# A nanobody against a SUKH-1 protein, one step at a time

The starting design was a 114-residue nanobody modelled against an SMI1/KNR4 family (SUKH-1) protein from Chitinophagaceae. All structures and binding effects here were computed, not measured, and may be mistaken.

Target sequence: MDKLSQIEWEDKILLPQIYKDFYRRCSRSIPAGLVGTDLRNYYPDLNKGAIELLEDDGAEIFLDSNDFVFMMHQGYMFWYFKADGNPDPIVFGYHENRLEPDNMGCFSNFIKEFL

Starting nanobody: QVQLQESGGGLVQAGGSLRLSCAASGSGFRIYSDGWYRQAPGKQREFVAISFIGRIYYAGSVKGRFTISRDNAKNTVYLQMNSLEPEDTAVYYCNVVIDRGNYWGQGTQVTVSA

Co-folded model of the target and the binder:
């Protein structure tokens, strides 16, 4: 079972193909813009880290079982989307003490900024 | 090995300005991400400004007053701090990510008096 299938099984979600392509791209080599970033390729439990940050901030943001955190930076920022069957979901970003998520646009456009 | 040398801290009156510098020494690397973080006495370290993935992020408390920048020719990261408030008093740390290395400065004290 490949690692993406294992993630889908363990998290009980269906990941969009565009994210799976991104994941596989990063497995071959890390894009320069993402060096030093926490990705699912090397850090399988990013949702836990994001929830801890939200709790530390006292934020009233609730990540449910469909919210898939795919990237964190230095423990102070994370990005997620809803794994709800949308083939190109909206990316939300959060950084320490923001207290509300930011709409970063659809996944395809978001990743153009660093690929 | 990369070493970071921070400078530009010190004592300043409220309303004043400081410019912090963080020079990365060494050769054969590029800076992929840079940031400034701070820790006030008795508090957890918090981010101040981060340049990452072609975007710049600021903590809400400093947005509009602080500006992060980088001079790639000098491998130096800057934090311009304007309209300083006593609440900005902290040790400020620079951080750079190069290749697979994540480096932190030793910290520079900024003290803002009322």
């Amino acid at each position: 079972m490949d690692k993406l299938s294992q993630i889908e099984w363990e998290d009980k979600i269906l990941l969009p193909q565009i994210y799976k392509d991104f994941y596989r791209r990063c497995s071959r080599s890390i894009p320069a813009g993402l060096v030093g970033t926490d990705l699912r390729n090397y850090y399988p439990d990013l949702n836990k880290g994001a929830i801890e940050l939200l709790e530390d901030d006292g934020a009233e943001i609730f990540l449910d079982s469909n919210d898939f955190v795919f990237m964190m930076h230095q423990g102070y920022m994370f990005w997620y989307f809803k794994a709800d069957g949308n083939p190109d979901p909206i990316v939300f970003g959060y950084h320490e003490n923001r207290l509300e998520p930011d709409n970063m646009g659809c996944f395809s456009n978001f990743i153009k900024e660093f690929l | 090995q990369v070493q970071l040398q921070e400078s530009g801290g010190g004592l300043v009156q409220a309303g004043g300005s400081l410019r912090l510098s963080c020079a990365a020494s060494g050769s054969g690397f590029r800076i992929y991400s840079d940031g400034w973080y701070r820790q006030a006495p008795g508090k957890q370290r918090e981010f101040v400004a981060i340049s990452f993935i072609g975007r710049i992020y600021y903590a809400g408390s400093v947005k509009g007053r602080f500006t992060i920048s980088r001079d790639n020719a000098k491998n130096t990261v800057y934090l311009q701090m304007n309209s300083l408030e006593p609440e900005d008093t902290a040790v400020y740390y620079c951080n750079v990510v190069i290749d697979r290395g994540n480096y932190w400065g030793q910290g520079t004290q900024v003290t803002v008096s009322a």

Residues are numbered sequentially along each chain, not by an antibody scheme. The nanobody's CDR2 lay against the target's M77, W79 and the helix carrying F110, E113 and F114. CDR1 and CDR3 met the target's A32, V35, H73 and Q74, while framework residues Y37 and F47 rested on its Y76.

Every substitution was in the nanobody. Each step was built on, and compared with, the best design so far, called the reference.

## The central strands and the helix beside them

Step 1, I50L+N95G+I98F, was predicted to destabilize the complex severely. In CDR2, I50 had rested on the target's M77. In CDR3, N95 had hydrogen-bonded to its Q74, and I98 had grazed its V35. The variant could not be placed reliably, so there were no new contacts to read and no single substitution to blame. The starting design remained the reference.

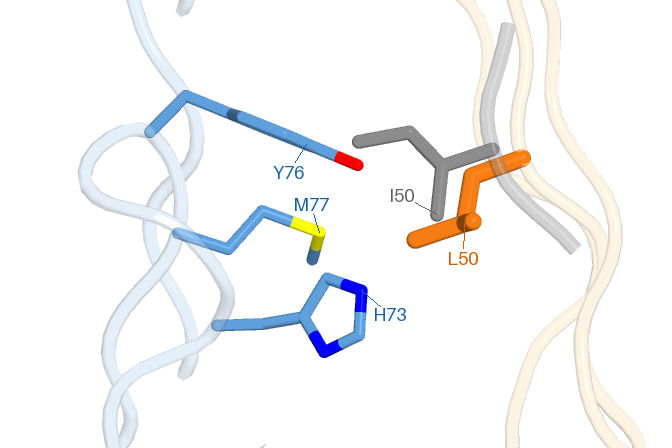
I50L near target H73, Y76 and M77, with the old side chain gray, the new one orange and target residues blue. These views use one predicted model apiece and draw its polar contacts as dashes; the description keeps to bonds found in a majority of the models.

Step 2, S33Q+I53G+G54N, improved predicted binding. In CDR1, Q33 kept serine's hydrogen bond to target H73 and added bonds to the backbone of target G33 and V35. Glutamine's longer reach and its amide, both donor and acceptor, plausibly allowed this bridge.

In CDR2, G53 gave up isoleucine's packing on target W79, F110 and F114, while N54 lay against target E113 and formed a backbone hydrogen bond with it. The binder's R45 also gained a backbone bond to target Y76, and its F47 lost one to target E96. Credit could not be divided among the three substitutions, and all entered the new reference.

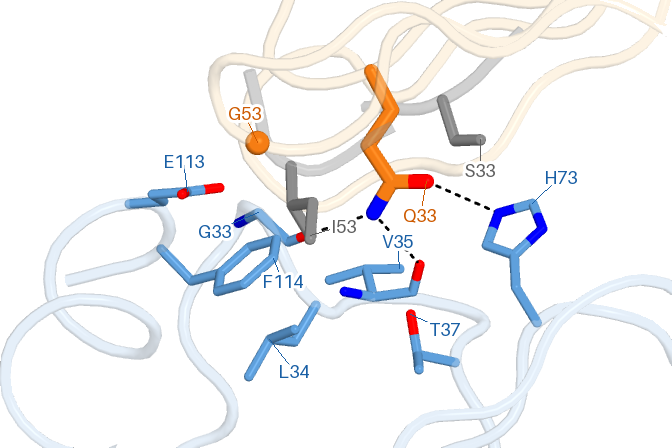
I53G and S33Q, with target G33, V35, H73, E113 and F114.

## CDR1 and the target's G33–V35 stretch

With Q33N+R100N in step 3, predicted binding was essentially unchanged. The shorter N33 bonded only to the backbone of target G33. In CDR3, R100 had bonded to the backbone of target I30, whereas N100 merely brushed V35. The contacts did not explain why these losses cost so little. The reference was retained.

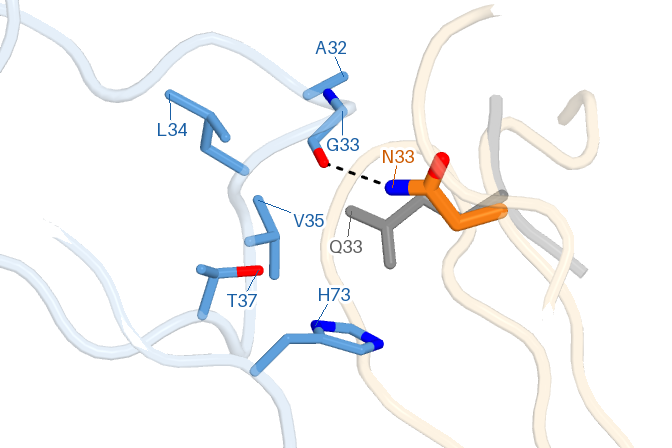
Q33N beside target G33, V35 and H73.

Q33H, in step 4, was predicted to be harmful and was dropped. Histidine kept the bond to target G33 and packed on G33 and F114, but lost the bonds to V35 and H73. Its rigid ring may have been a poor replacement for a flexible amide that reached three partners.

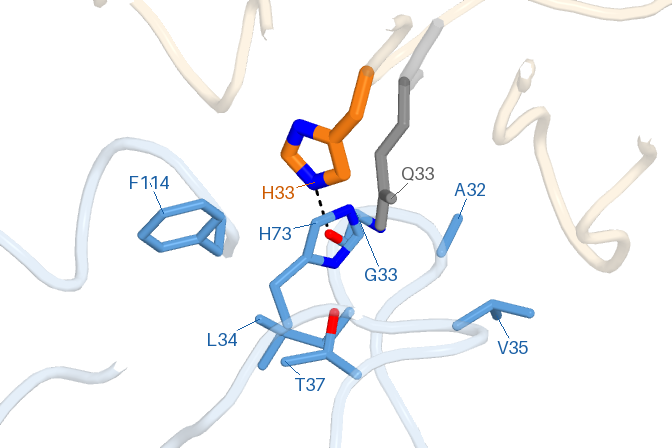
Q33H among target G33, V35, H73 and F114.

## The surface around target H73 and M77

Step 5 tried I50L alone, and it was predicted to stabilize the complex. Both side chains packed on target H73 and M77, but the neighbors shifted: the binder's F47 gained target M77 and left E96, and its Y57 gained target W79. Leucine branches one carbon farther from the backbone than isoleucine, which may have let these rings settle onto hydrophobic surface. L50 joined the reference. Its presence in step 1 showed how a combination can hide a useful substitution, although the background differed there.

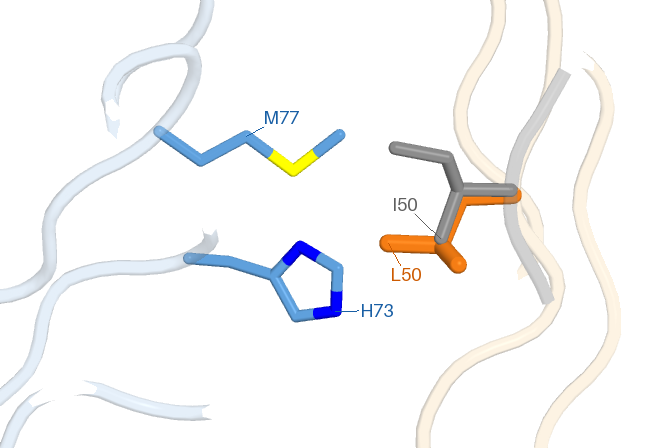
I50L against target H73 and M77.

N95Y, in step 6, was predicted to be harmless, with no clear gain. The reference's N95 made only glancing contact with target Q74, whereas tyrosine packed on H73. There seemed to be room for a ring, but the reference kept its asparagine.

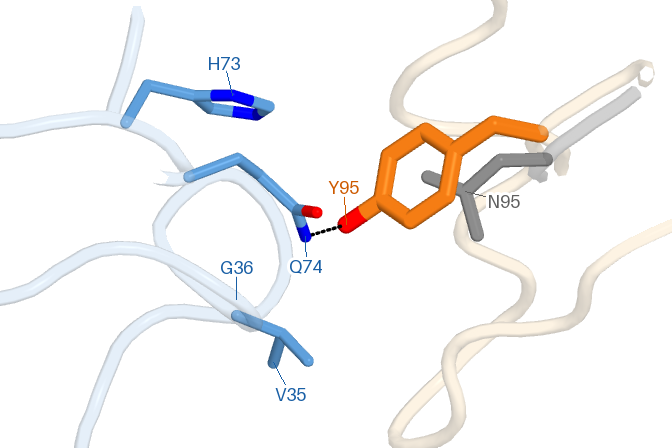
N95Y near target H73 and Q74.

## CDR3 and the CDR2 turn

In step 7, R100F reduced predicted binding and was set aside. Phenylalanine lay on target A32 but could not replace arginine's hydrogen bond to the I30 backbone. An exposed backbone carbonyl suits a long hydrogen-bond donor, and a small hydrophobic contact was apparently poor compensation.

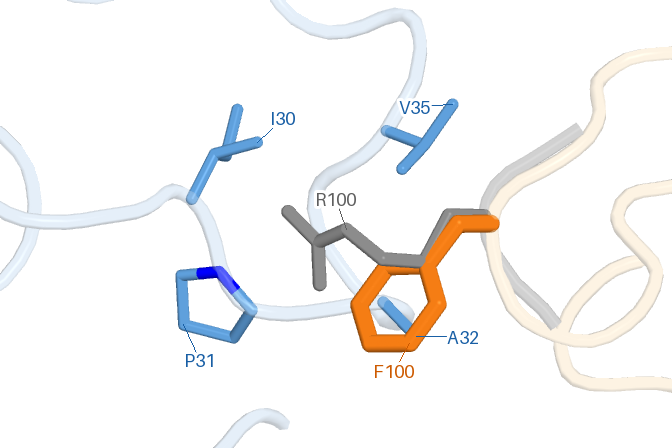
R100F beside target I30 and A32.

Step 8, R100F+N102E, was also predicted to be harmful. In CDR3, N102 had only grazed target G36, while E102 hydrogen-bonded to Q74, as did the binder's Y37. However, F100 lost the I30 bond and hardly reached V35, and the binder's Y57 left target W79. The new bonds did not appear to cover these losses, and the pair was discarded.

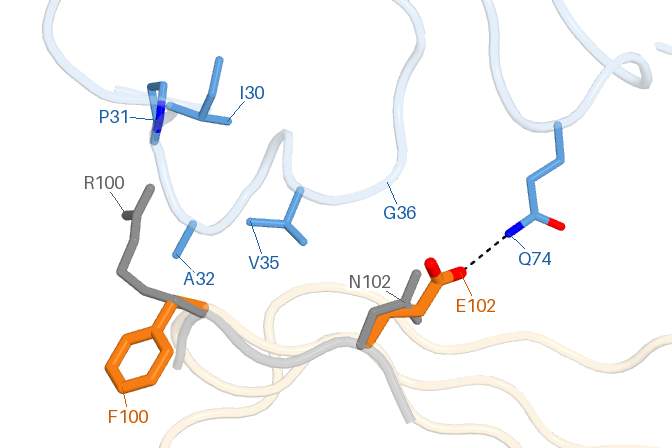
R100F and N102E, with target I30, V35, G36 and Q74.

Predicted binding fell with R100N in step 9, so arginine stayed. Asparagine held no lasting contact with the target, and the binder's Y57 again lost target W79. Polarity without arginine's length or charge seemed insufficient. This substitution had been tolerated in step 3, but alongside Q33N and before I50L, so its cost may depend on context.

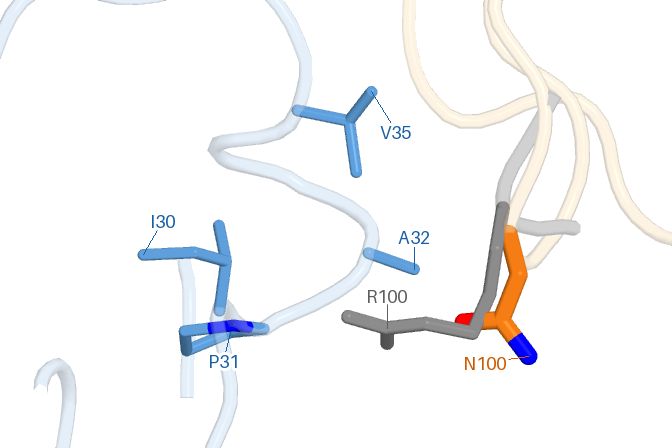
R100N near target I30, A32 and V35.

Step 10, R100F+G101E+N102E, was predicted to destabilize the complex and was not kept. F100 packed on target A32 and V35, and E102 bonded to target Q74, while position 101 had no persistent contact as either residue. Once more the I30 bond was missing, a plausible contributor that this combination could not isolate.

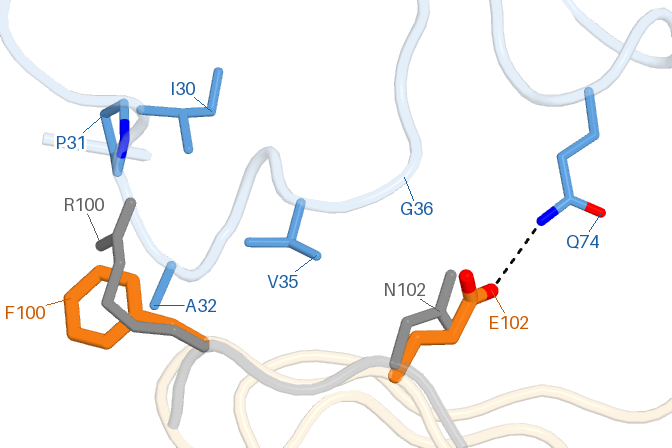
R100F and N102E shown with target I30, A32, V35 and Q74.

In step 11, G53W+R55K+D99S sharply reduced predicted binding, leaving the reference in place. G53 had sat lightly against target E113 and F114, and D99 against target A32. R55 had formed a salt bridge with target E113 while packing on M104 and bonding to its backbone. No dependable binding arrangement emerged for the variant. Tryptophan may have crowded the helix, or lysine may have failed to reproduce arginine's several contacts, but neither was tested alone.

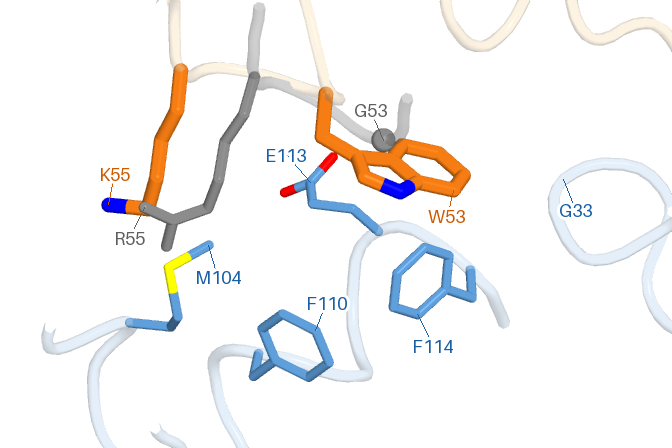
G53W and R55K near target M104, F110, E113 and F114.

I98A, in step 12, was predicted to be harmful and was rejected. Neither residue contacted the target consistently, yet the binder's R100 lost its bond to target I30. The bulky isoleucine may have supported the CDR3 shape that positioned arginine.

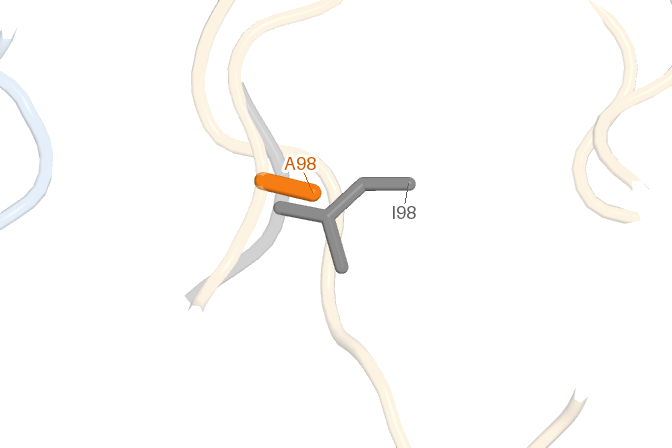
I98A, with no target residue near enough to be drawn.

Step 13 isolated G101E, which reduced predicted binding and was likewise left behind. Position 101 still had no stable contact, and the binder's R100 even gained packing on target A32, so the contacts offered no explanation. Glycine permits backbone angles that other residues resist, and the loop may have relied on that freedom.

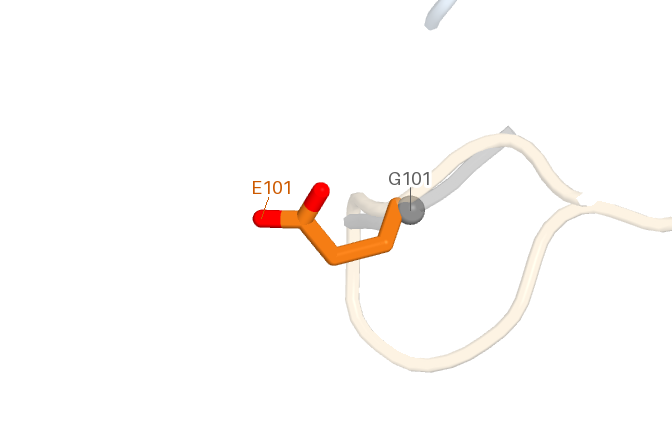
G101E, which has no target residue within drawing range.

## Where CDR1 and CDR3 meet target V35 and H73

Q33T, in step 14, was predicted to destabilize the complex. Threonine only skimmed target G33 and H73, losing all of glutamine's hydrogen bonds. The binder's R45 also lost its backbone bond to target Y76, and its F52 left target T37. The short, branched side chain probably could not span the gap, and Q33 was retained.

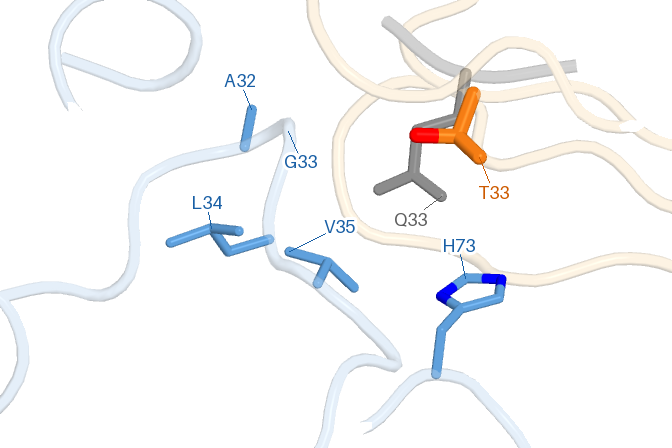
Q33T near target G33, V35 and H73.

Step 15, N95Y+N102E, was predicted to be helpful. Two faint contacts, with target Q74 and G36, gave way to Y95 packing on target H73 and E102 packing on V35 and G36. Here glutamate did not form the Q74 bond seen in steps 8 and 10. Since N95Y alone had made no clear difference, the gain presumably came from N102E or from the pairing. Both entered the reference.

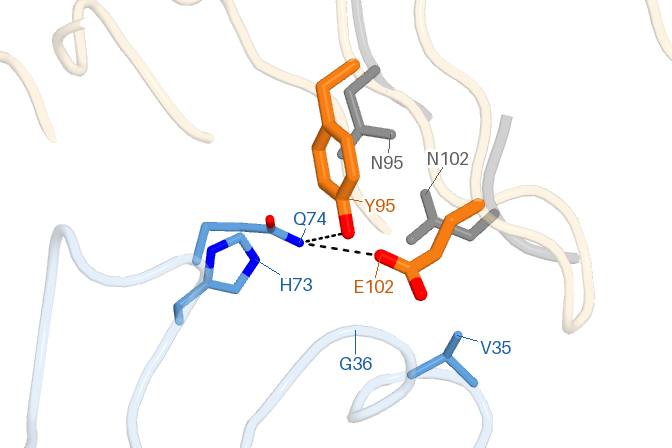
N95Y and N102E, with target V35, G36, H73 and Q74.

Step 16, Q33D+L50I+R100N, was predicted to be very harmful and was not adopted. It replaced the glutamine bridging target G33, V35 and H73, the leucine on H73 and M77, and the arginine bonded to I30. The modelled variant found no reliable placement. Charged aspartate cannot donate side-chain hydrogen bonds as glutamine does, but the other two changes had each been disfavored alone, so the cause may have been shared.

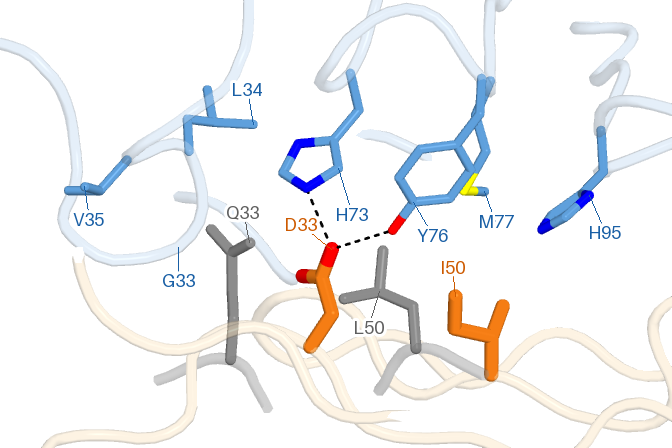
Q33D and L50I, with target G33, V35, H73 and M77.

## What this target wants from a binder

The best design came from step 15 and carried S33Q+I50L+I53G+G54N+N95Y+N102E. Its predicted binding was far better than the starting design's, and its interface was modelled with confidence.

Final nanobody: QVQLQESGGGLVQAGGSLRLSCAASGSGFRIYQDGWYRQAPGKQREFVALSFGNRIYYAGSVKGRFTISRDNAKNTVYLQMNSLEPEDTAVYYCYVVIDRGEYWGQGTQVTVSA

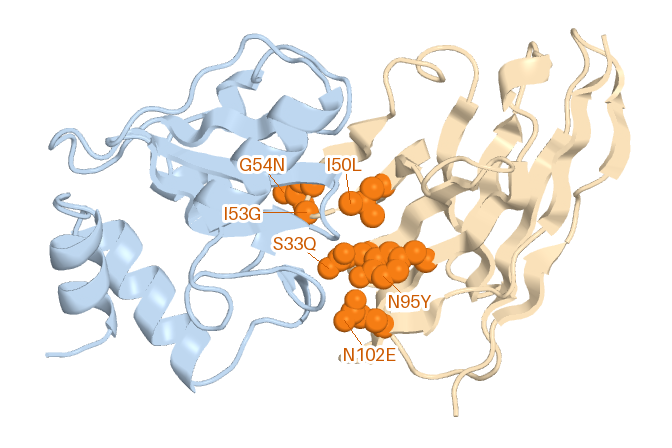
The final complex, with the target pale blue, the binder pale orange and side chains that differ from the start as orange spheres.

The predictions favored a hydrophobic center over the target's H73, Y76, M77 and W79, supplied by the binder's Y37, F47, L50, F52 and Y57. Leucine was preferred to isoleucine at position 50. The aromatic F52 reached especially widely, from target L34 to F114, though it was never varied.

Around that center, they favored long polar side chains able to reach the target's backbone: the binder's Q33 for G33 and V35, R100 for I30, and R55 for M104, with a salt bridge to E113. The binder's G53 and N54 beside the helix were supported only together with Q33, and its Y95 and E102 only as a pair.

The predictions argued against histidine or threonine at binder position 33, phenylalanine at 100 and, in most settings, asparagine there. They also disfavored trimming I98 or putting glutamate at 101, even though neither position held onto the target directly.